# Substitutions in a minibinder against Clostridium 5-formyltetrahydrofolate cyclo-ligase

Target sequence: MDLLSKTTFRKLVLEKRDAVAMDTRKKWDEEVFKRIIHNEFYINSNIIFTFVSFGSEVNTHQIINLALNDNKIIYVPKIKSKEKGIEIFRINSLSDLRPGYFDILEPSENCSAADSRDIDLILMPGVAFDRQGGRLGYGAGFYDRFLTKMSKKVSKIALAYQLQVVNSVPMESSDVRIDGIITNEELITIN

Starting binder sequence: SEEEERVRKKLLKFLEELKEILKEDDESFVEIAYIQMRRLINAMSPKMGKNPKLREKLNELKDLLIEMMEGEDSEEEKKKLDKVVDETEELLKQ

In silico complex, binder last:
Amino acid sequence: MDLLSKTTFRKLVLEKRDAVAMDTRKKWDEEVFKRIIHNEFYINSNIIFTFVSFGSEVNTHQIINLALNDNKIIYVPKIKSKEKGIEIFRINSLSDLRPGYFDILEPSENCSAADSRDIDLILMPGVAFDRQGGRLGYGAGFYDRFLTKMSKKVSKIALAYQLQVVNSVPMESSDVRIDGIITNEELITIN
Amino acid sequence: SEEEERVRKKLLKFLEELKEILKEDDESFVEIAYIQMRRLINAMSPKMGKNPKLREKLNELKDLLIEMMEGEDSEEEKKKLDKVVDETEELLKQ
């Protein structure tokens, strides 16, 4: 456990995730998609805050499209600054997204600011996860700070590839634990 | 080739944006930059990937970005990153 720093741990997991062949990744994305659309937290949700996947992350674009077609409300993040953190915006279509810095998709200027008090379900990104609800993010703490400021507890379900599930994630007191993990191989419920 | 020039342009744009976030002292985008740097390295053509100086600099940028994600970043780390960005831009413009 103490043999690996958070930085080294992120590097190792991201190297594995980046190395997955495209056709394998497409199959894994399909498996995650099947599991989330049959998940009771997803089925029963009306307002979902979700990350918009980029790079080698589990693909959330198909999930976003389905949820919108099912008349669910979708909130997505926009990173403002270290001090302001994440702000959330409602989208009605993936076409409401525009490239921001480093070509990361973000809500366009025309999207309405959203209220975190309305969220029923959060789909969580991350680098690594464990079966005790530990989550290792990318380092800046945006989701942890956003979740800490929320006035209401909401189910937090990570979407990940199985290779991102590890025995134990190094956790600090400020790190927020998640409630479940959906992977290409299983649903992990955190009790 | 046309694909090589497209990747070169994406890399130069990436480096310009990285310099902008460093100039503004805005660490909020470091994790996004790291992820996108990995994508750009993976998208390099075999010819570009065989340039040992370029490959070395891109890997150095990647390593510095992940180190800054730790939250122990300092003015020293930012100065190192800025220097490597400049060196990488010079290699790409040759």
């Amino acid at each position: 456990m103490d043999l690996l720093s958070k930085t080294t741990f992120r590097k190792l997991v991201l190297e594995k995730r980046d190395a997955v062949a495209m056709d394998t990744r497409k199959k894994w994305d399909e498996e995650v998609f099947k599991r989330i659309i049959h998940n009771e937290f997803y089925i029963n949700s009306n307002i979902i805050f979700t990350f918009v996947s980029f790079g080698s992350e589990v693909n959330t674009h198909q999930i976003i499209n389905l949820a919108l077609n099912d008349n669910k409300i979708i909130y997505v993040p926009k990173i403002k600054s270290k001090e302001k953190g994440i702000e959330i915006f409602r989208i009605n279509s993936l076409s409401d997204l525009r490239p921001g810095y480093f070509d990361i998709l973000e809500p366009s200027e025309n999207c309405s600011a959203a209220d975190s008090r309305d969220i029923d379900l959060i789909l969580m990104p991350g680098v690594a996860f464990d079966r005790q609800g530990g989550r290792l993010g990318y380092g800046a703490g945006f989701y942890d700070r956003f979740l800490t400021k929320m006035s209401k507890k909401v189910s937090k379900i990570a979407l990940a590839y199985q290779l991102q599930v590890v025995n134990s994630v190094p956790m600090e007191s400020s790190d927020v634990r998640i409630d479940g993990i959906i992977t290409n191989e299983e649903l992990i419920t955190i009790n | 080739s046309e694909e090589e020039e497209r990747v070169r342009k994406k890399l130069l744009k990436f480096l310009e944006e990285l310099k902008e976030i460093l100039k503004e002292d805005d660490e909020s985008f470091v994790e996004i930059a790291y992820i996108q740097m990995r994508r750009l390295i993976n998208a390099m053509s075999p010819k570009m990937g065989k340039n040992p100086k370029l490959r070395e600099k891109l890997n150095e940028l990647k390593d510095l970005l992940i180190e800054m994600m730790e939250g122990e970043d300092s003015e020293e780390e930012k100065k190192k990153l800025d220097k490597v960005v400049d060196e990488t831009e010079e290699l790409l413009k040759q």

All structures and effects here are computed rather than measured, with each outcome drawn from a comparison of predicted interfaces.

## Helix 1 and the start of helix 2

Round 1 changes binder Glu17 to Thr, Phe29 to Leu and Glu67 to Ile. Glu17 lies against target Tyr101 and Phe102 and hydrogen-bonds to the Phe102 backbone. Phe29 touches target Ile79 and Tyr101, while Glu67 has no consistent partner. Predicted affinity is far lower, so the starting design remains the parent. The binder cannot be placed reliably, leaving no contacts to explain the loss.

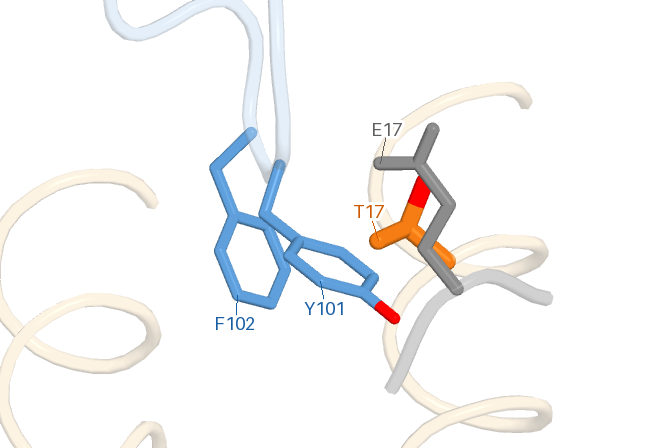
Glu17 to Thr beside target Tyr101 and Phe102, with the old side chain gray, the new one orange and target residues blue. In every panel, a dashed line is a polar contact in that particular model; a bond that most other predictions lack is treated as absent in the text.

Round 2 changes the same Glu17 to Asp, alone. Predicted affinity is higher, and this becomes the parent. Asp17 keeps both aromatic contacts and the backbone hydrogen bond. Binder Leu18 now reaches target Phe102 and binder Gln36 reaches target Phe54, although binder Lys13 loses its salt bridge to target Asp103. The shorter acid may let helix 1 settle closer to the rings.

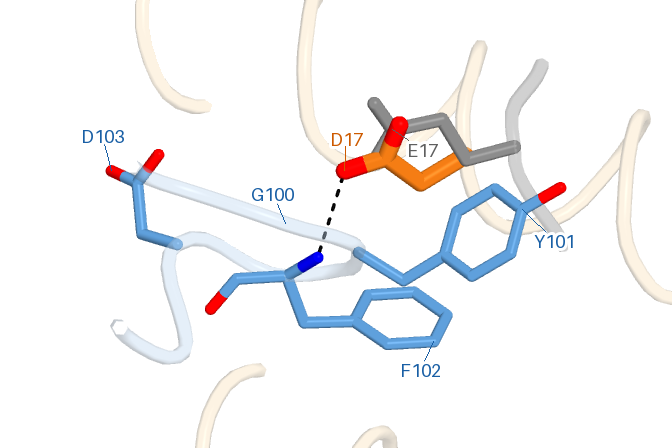
Glu17 to Asp beside target Tyr101, Phe102 and Asp103.

Round 3 combines Asp17 to Asn, at that backbone hydrogen bond, with Ser28 to Asn in helix 2, where the serine touches target Lys82 and Phe142. The result is much lower predicted affinity, and neither is kept. No dependable binding position emerges. Lost charge at 17 or crowding at 28 could be responsible.

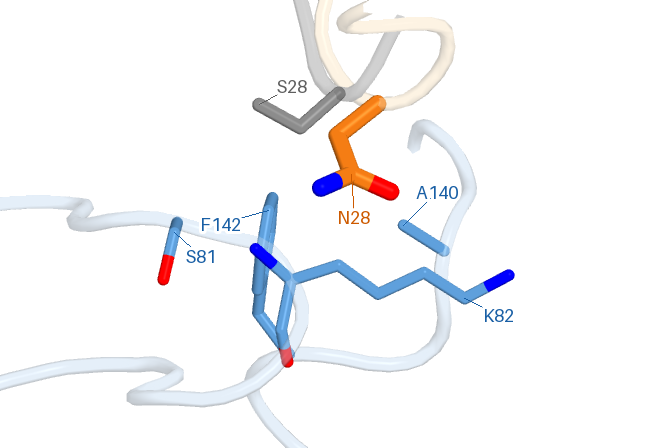
Ser28 to Asn beside target Ser81, Lys82 and Phe142.

## Helix 2 beside target Tyr138

Round 4 changes Glu31 to Asn and Ala33 to Met. Binder Glu31 pairs with target Arg10, touches Tyr138 and hydrogen-bonds to the Gly139 backbone; binder Ala33 meets target Phe102. Predicted affinity falls, and the parent stands. Asn31 bonds to the target Tyr138 backbone but lacks the salt bridge. Met33 still meets target Phe102, while binder Leu18 loses that contact, suggesting that the longer side chain disturbs nearby packing.

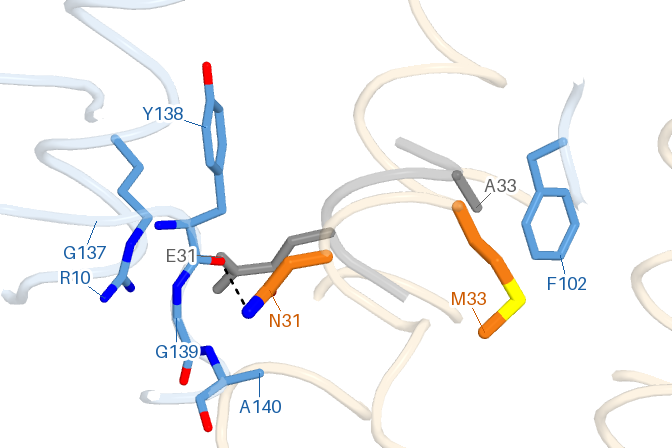
Glu31 to Asn and Ala33 to Met with target Arg10, Phe102 and Tyr138.

Round 5 tries Glu31 to Pro together with Glu20 to Asp, at a helix 1 position touching target Tyr101. The pair gives higher predicted affinity and is carried forward. Asp20 stays against that tyrosine. Pro31 gives up the glutamate's polar bonds and rests on target Tyr138 and Gly139. A compact, rigid ring early in the helix may suit this loop, though its contribution is not isolated.

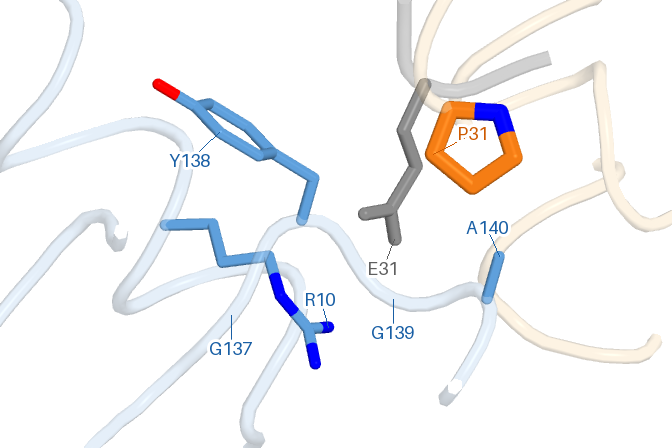
Glu31 to Pro beside target Arg10, Tyr138 and Gly139.

## The target's N-terminal helix

Round 6 changes Ile66 to Glu and Met69 to Val in helix 3, and Glu70 to Asp in the following loop. Ile66 contacts target Thr7 and Lys11, Met69 grazes target Thr7, Arg10 and Tyr138, and Glu70 touches target Thr7. Predicted affinity rises, and all three enter the parent. Asp70 hydrogen-bonds to the side chain and backbone of target Thr7 and forms a salt bridge with Arg10. Glu66 keeps the Thr7 contact, Val69 stays peripheral, and binder Arg39 gains a salt bridge to target Asp18. The added polar bonds plausibly explain the gain.

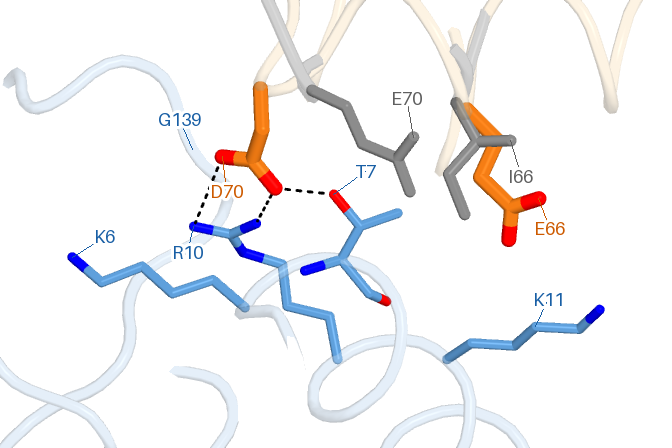
Glu70 to Asp and Ile66 to Glu near target Thr7, Arg10 and Lys11, with the old binder laid onto the new pose.

Round 7 changes Ile35 to Arg, Arg38 to Asp and Glu66 to Gln. Ile35 sits among target Leu14, Phe54 and Tyr138, Arg38 pairs with target Asp18, and Glu66 touches target Thr7. With lower predicted affinity, the variant is set aside. Arg35 reaches target Asp18 but leaves Phe54 and approaches the positive Arg17. Binder Asp38 faces the negative target Asp18, binder Arg39 loses its salt bridge, and Gln66 makes only glancing contact. Repulsion between like charges probably contributes.

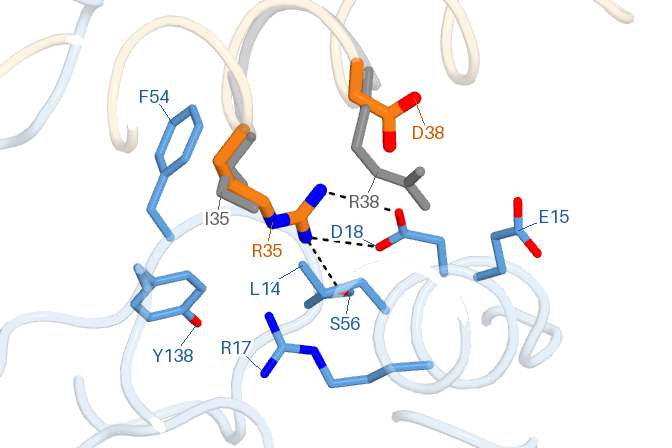
Ile35 to Arg and Arg38 to Asp near target Leu14, Arg17, Asp18 and Phe54.

## Around target Ile79 to Lys82

Round 8 changes Ser28 to Ala, beside target Lys82 and Phe142, and Ile32 to Phe, against target Ile79, Phe102 and Ile104. Predicted affinity is essentially unchanged, and the parent stays. Ala28 adds target Ser81, Phe32 trades target Phe102 for Phe54, and binder Pro31 loses some loop contacts. Gains and losses may cancel.

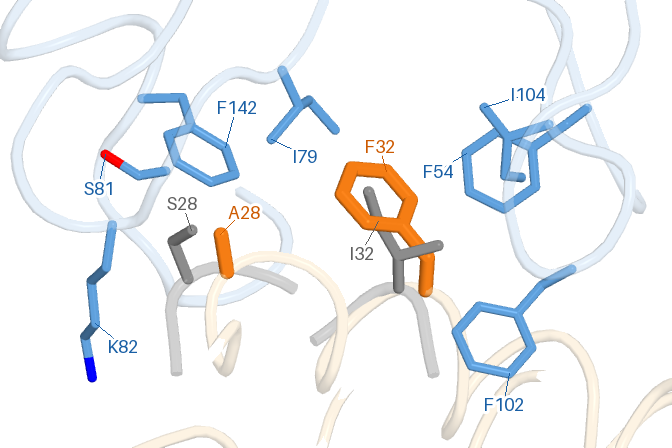
Ser28 to Ala and Ile32 to Phe among target Phe54, Ile79, Lys82 and Phe102.

Round 9 pairs Asp17 to Leu, at the bond to the target Phe102 backbone, with Ser28 to Trp, next to target Lys82 and Phe142. Predicted affinity drops sharply, and both are discarded. Trp28 spreads across target Ile79 through Lys82, but Leu17 cannot make the hydrogen bond, and binder Asp20 and Ile21 lose target Tyr101. The missing bond, the added bulk or both may unseat helix 1.

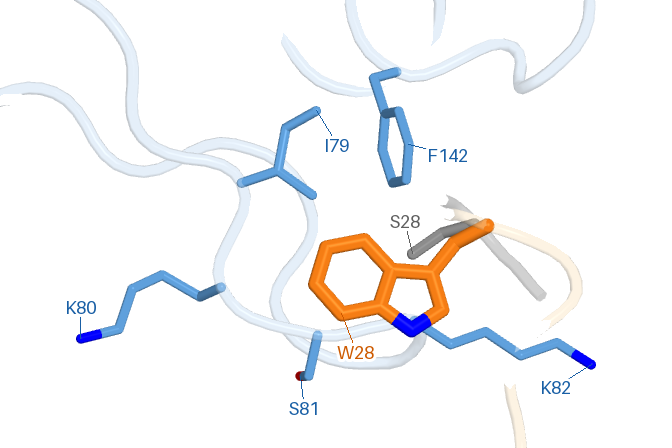
Ser28 to Trp beside target Ile79, Lys80, Ser81, Lys82 and Phe142.

Round 10 changes Asp26 to Met and Val30 to Ile. Asp26, in the loop before helix 2, only brushes target Lys80, Ser81 and Lys82, and Val30 has no persistent contact. Higher predicted affinity makes this the new parent. Met26 lies against target Lys80, Ser81 and Tyr101, while Ile30 remains unengaged. Binder Ser28 gains a hydrogen bond to the target Lys80 backbone, although binder Glu27 loses its salt bridge to target Lys82. Methionine's flexible, nonpolar reach seems the likelier contributor, but neither substitution is tested alone.

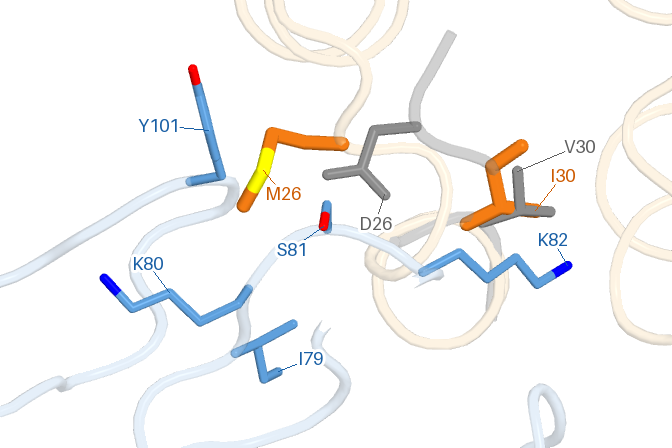
Asp26 to Met and Val30 to Ile with target Lys80, Ser81 and Tyr101.

## The helix 2 face and its neighbours

Round 11 changes Asp17 to Leu, Pro31 to Val and Arg39 to Ile. Asp17 bonds to the target Phe102 backbone, Pro31 rests on target Tyr138 and Gly139, and Arg39 engages target Asp18 and Gly55. Predicted affinity ends up far below that of the parent, which is retained. The hydrogen bond, the Gly139 contact and the Asp18 salt bridge all disappear. Nonpolar contacts gained elsewhere apparently cannot replace them.

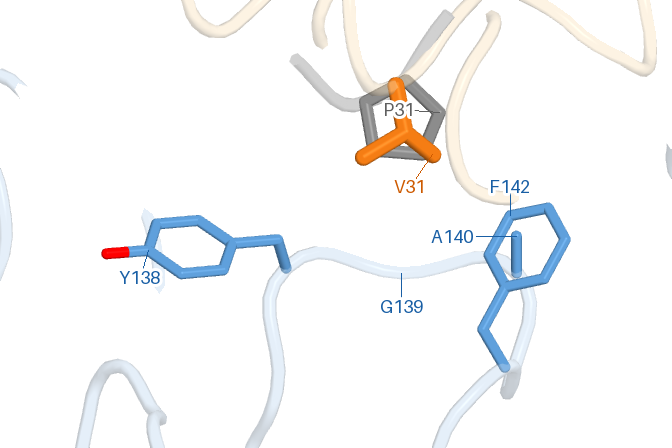
Pro31 to Val beside target Tyr138, Gly139 and Ala140.

Round 12 changes Ile35 to Val, among target Leu14, Phe54 and Tyr138, and Ser45 to Glu, which has no regular target partner. Predicted affinity holds about level, and neither is adopted. Val35 loses target Leu14, but binder Arg38 picks it up, perhaps compensating. Glu45 also finds no partner.

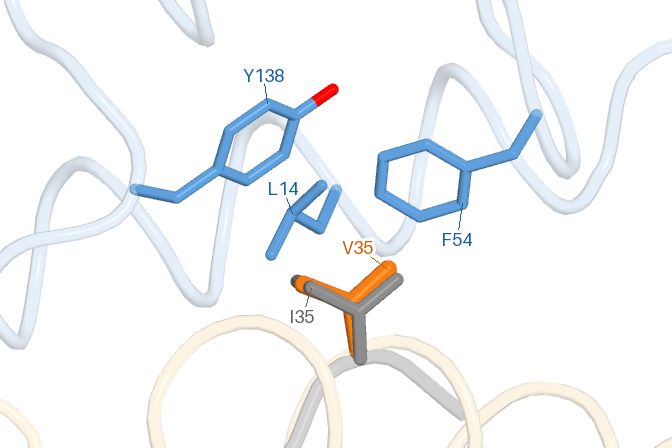
Ile35 to Val among target Leu14, Phe54 and Tyr138.

Round 13 changes Ala33 to Leu and Gln36 to Val. Ala33 touches target Phe102, while Gln36 bonds to that residue's backbone and contacts target Phe54. A large fall in predicted affinity leaves the parent in place. Both new side chains touch target Phe102, but the hydrogen bond is gone and binder Leu18 loses its contact with the ring. Leu18 does the same alongside Met33 in round 4, so crowding at 33 may compound the loss.

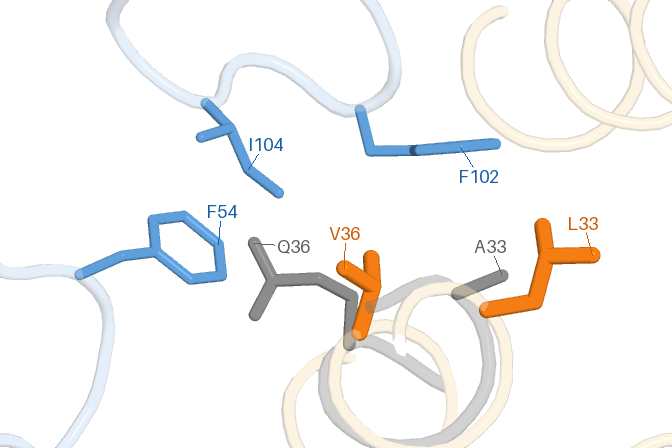
Gln36 to Val and Ala33 to Leu beside target Phe54, Phe102 and Ile104.

Round 14 changes Ser28 to Phe and Arg38 to Trp. Ser28 bonds to the target Lys80 backbone and touches Phe142, whereas binder Arg38 now only skims the target's N-terminal helix. Predicted affinity is much lower, and the pair is dropped. Phe28 touches more of the target and Trp38 meets target Lys11 and Glu15, yet the backbone bond is lost and binder Met26 leaves target Lys80 and Ser81. A ring at 28 may wedge the two loops apart.

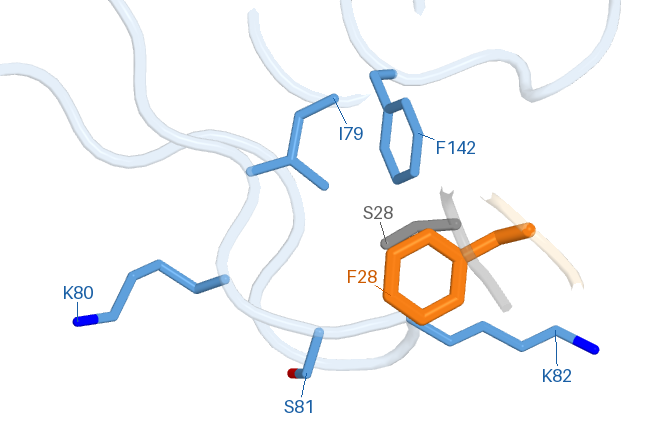
Ser28 to Phe beside target Ile79, Lys80, Ser81, Lys82 and Phe142.

Round 15 changes Asp17 to Ile, Met26 to Trp and Ser28 to Tyr. Asp17 and Ser28 bond to the target backbone at Phe102 and Lys80 respectively, and Met26 contacts target Lys80, Ser81 and Tyr101. The variant has far lower predicted affinity and is not kept. Both hydrogen bonds vanish and Trp26 makes no lasting contact. Tyr28 reaches more target residues, but apparently at the expense of the surrounding fit.

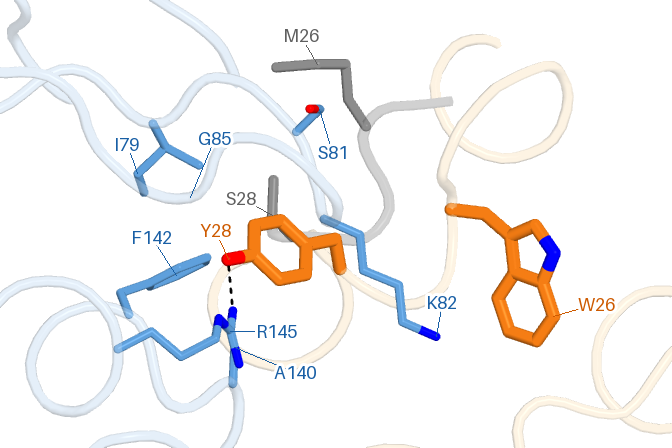
Ser28 to Tyr and Met26 to Trp with target Ile79, Ser81, Lys82 and Phe142.

## The whole interface

The best design comes from round 10, with far higher predicted affinity than the start. It carries Glu17 to Asp, Glu20 to Asp, Asp26 to Met, Val30 to Ile, Glu31 to Pro, Ile66 to Glu, Met69 to Val and Glu70 to Asp.

Final binder sequence: SEEEERVRKKLLKFLEDLKDILKEDMESFIPIAYIQMRRLINAMSPKMGKNPKLREKLNELKDLLEEMVDGEDSEEEKKKLDKVVDETEELLKQ

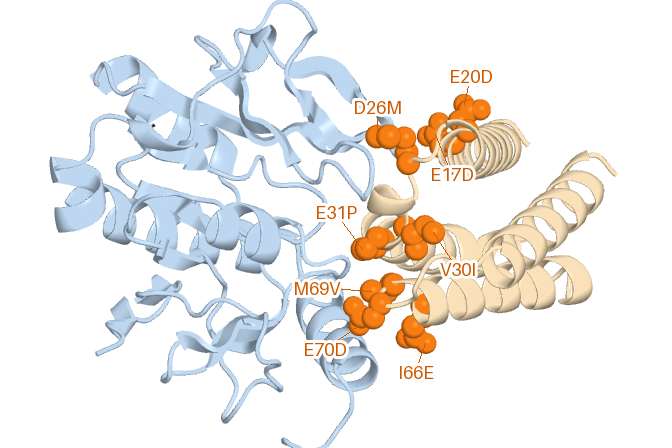
The final complex, with the target pale blue, the binder pale orange and side chains that differ from the start as orange spheres.

The predictions favor a binder that surrounds target Tyr101 and Phe102 with nonpolar side chains, here Phe14, Leu18, Ile21, Phe29, Ile32 and a small Ala33. Binder Asp17 and Gln36 add hydrogen bonds to the target Phe102 backbone. Asp17 is the only substitution tested alone, so the other preferences are inferred from combinations.

Elsewhere on the binder, they favor a flexible nonpolar Met26, a small residue at 28, Pro31 against target Tyr138, and Ile or Val at 35. Complementary charges face the target's N-terminal helix, with binder Arg39 opposite target Asp18 and binder Asp70 opposite target Arg10. They disfavor bulk at 28 or 33, loss of the acid at 17, an acid facing target Asp18, and trading hydrogen bonds to the target backbone for extra nonpolar contact.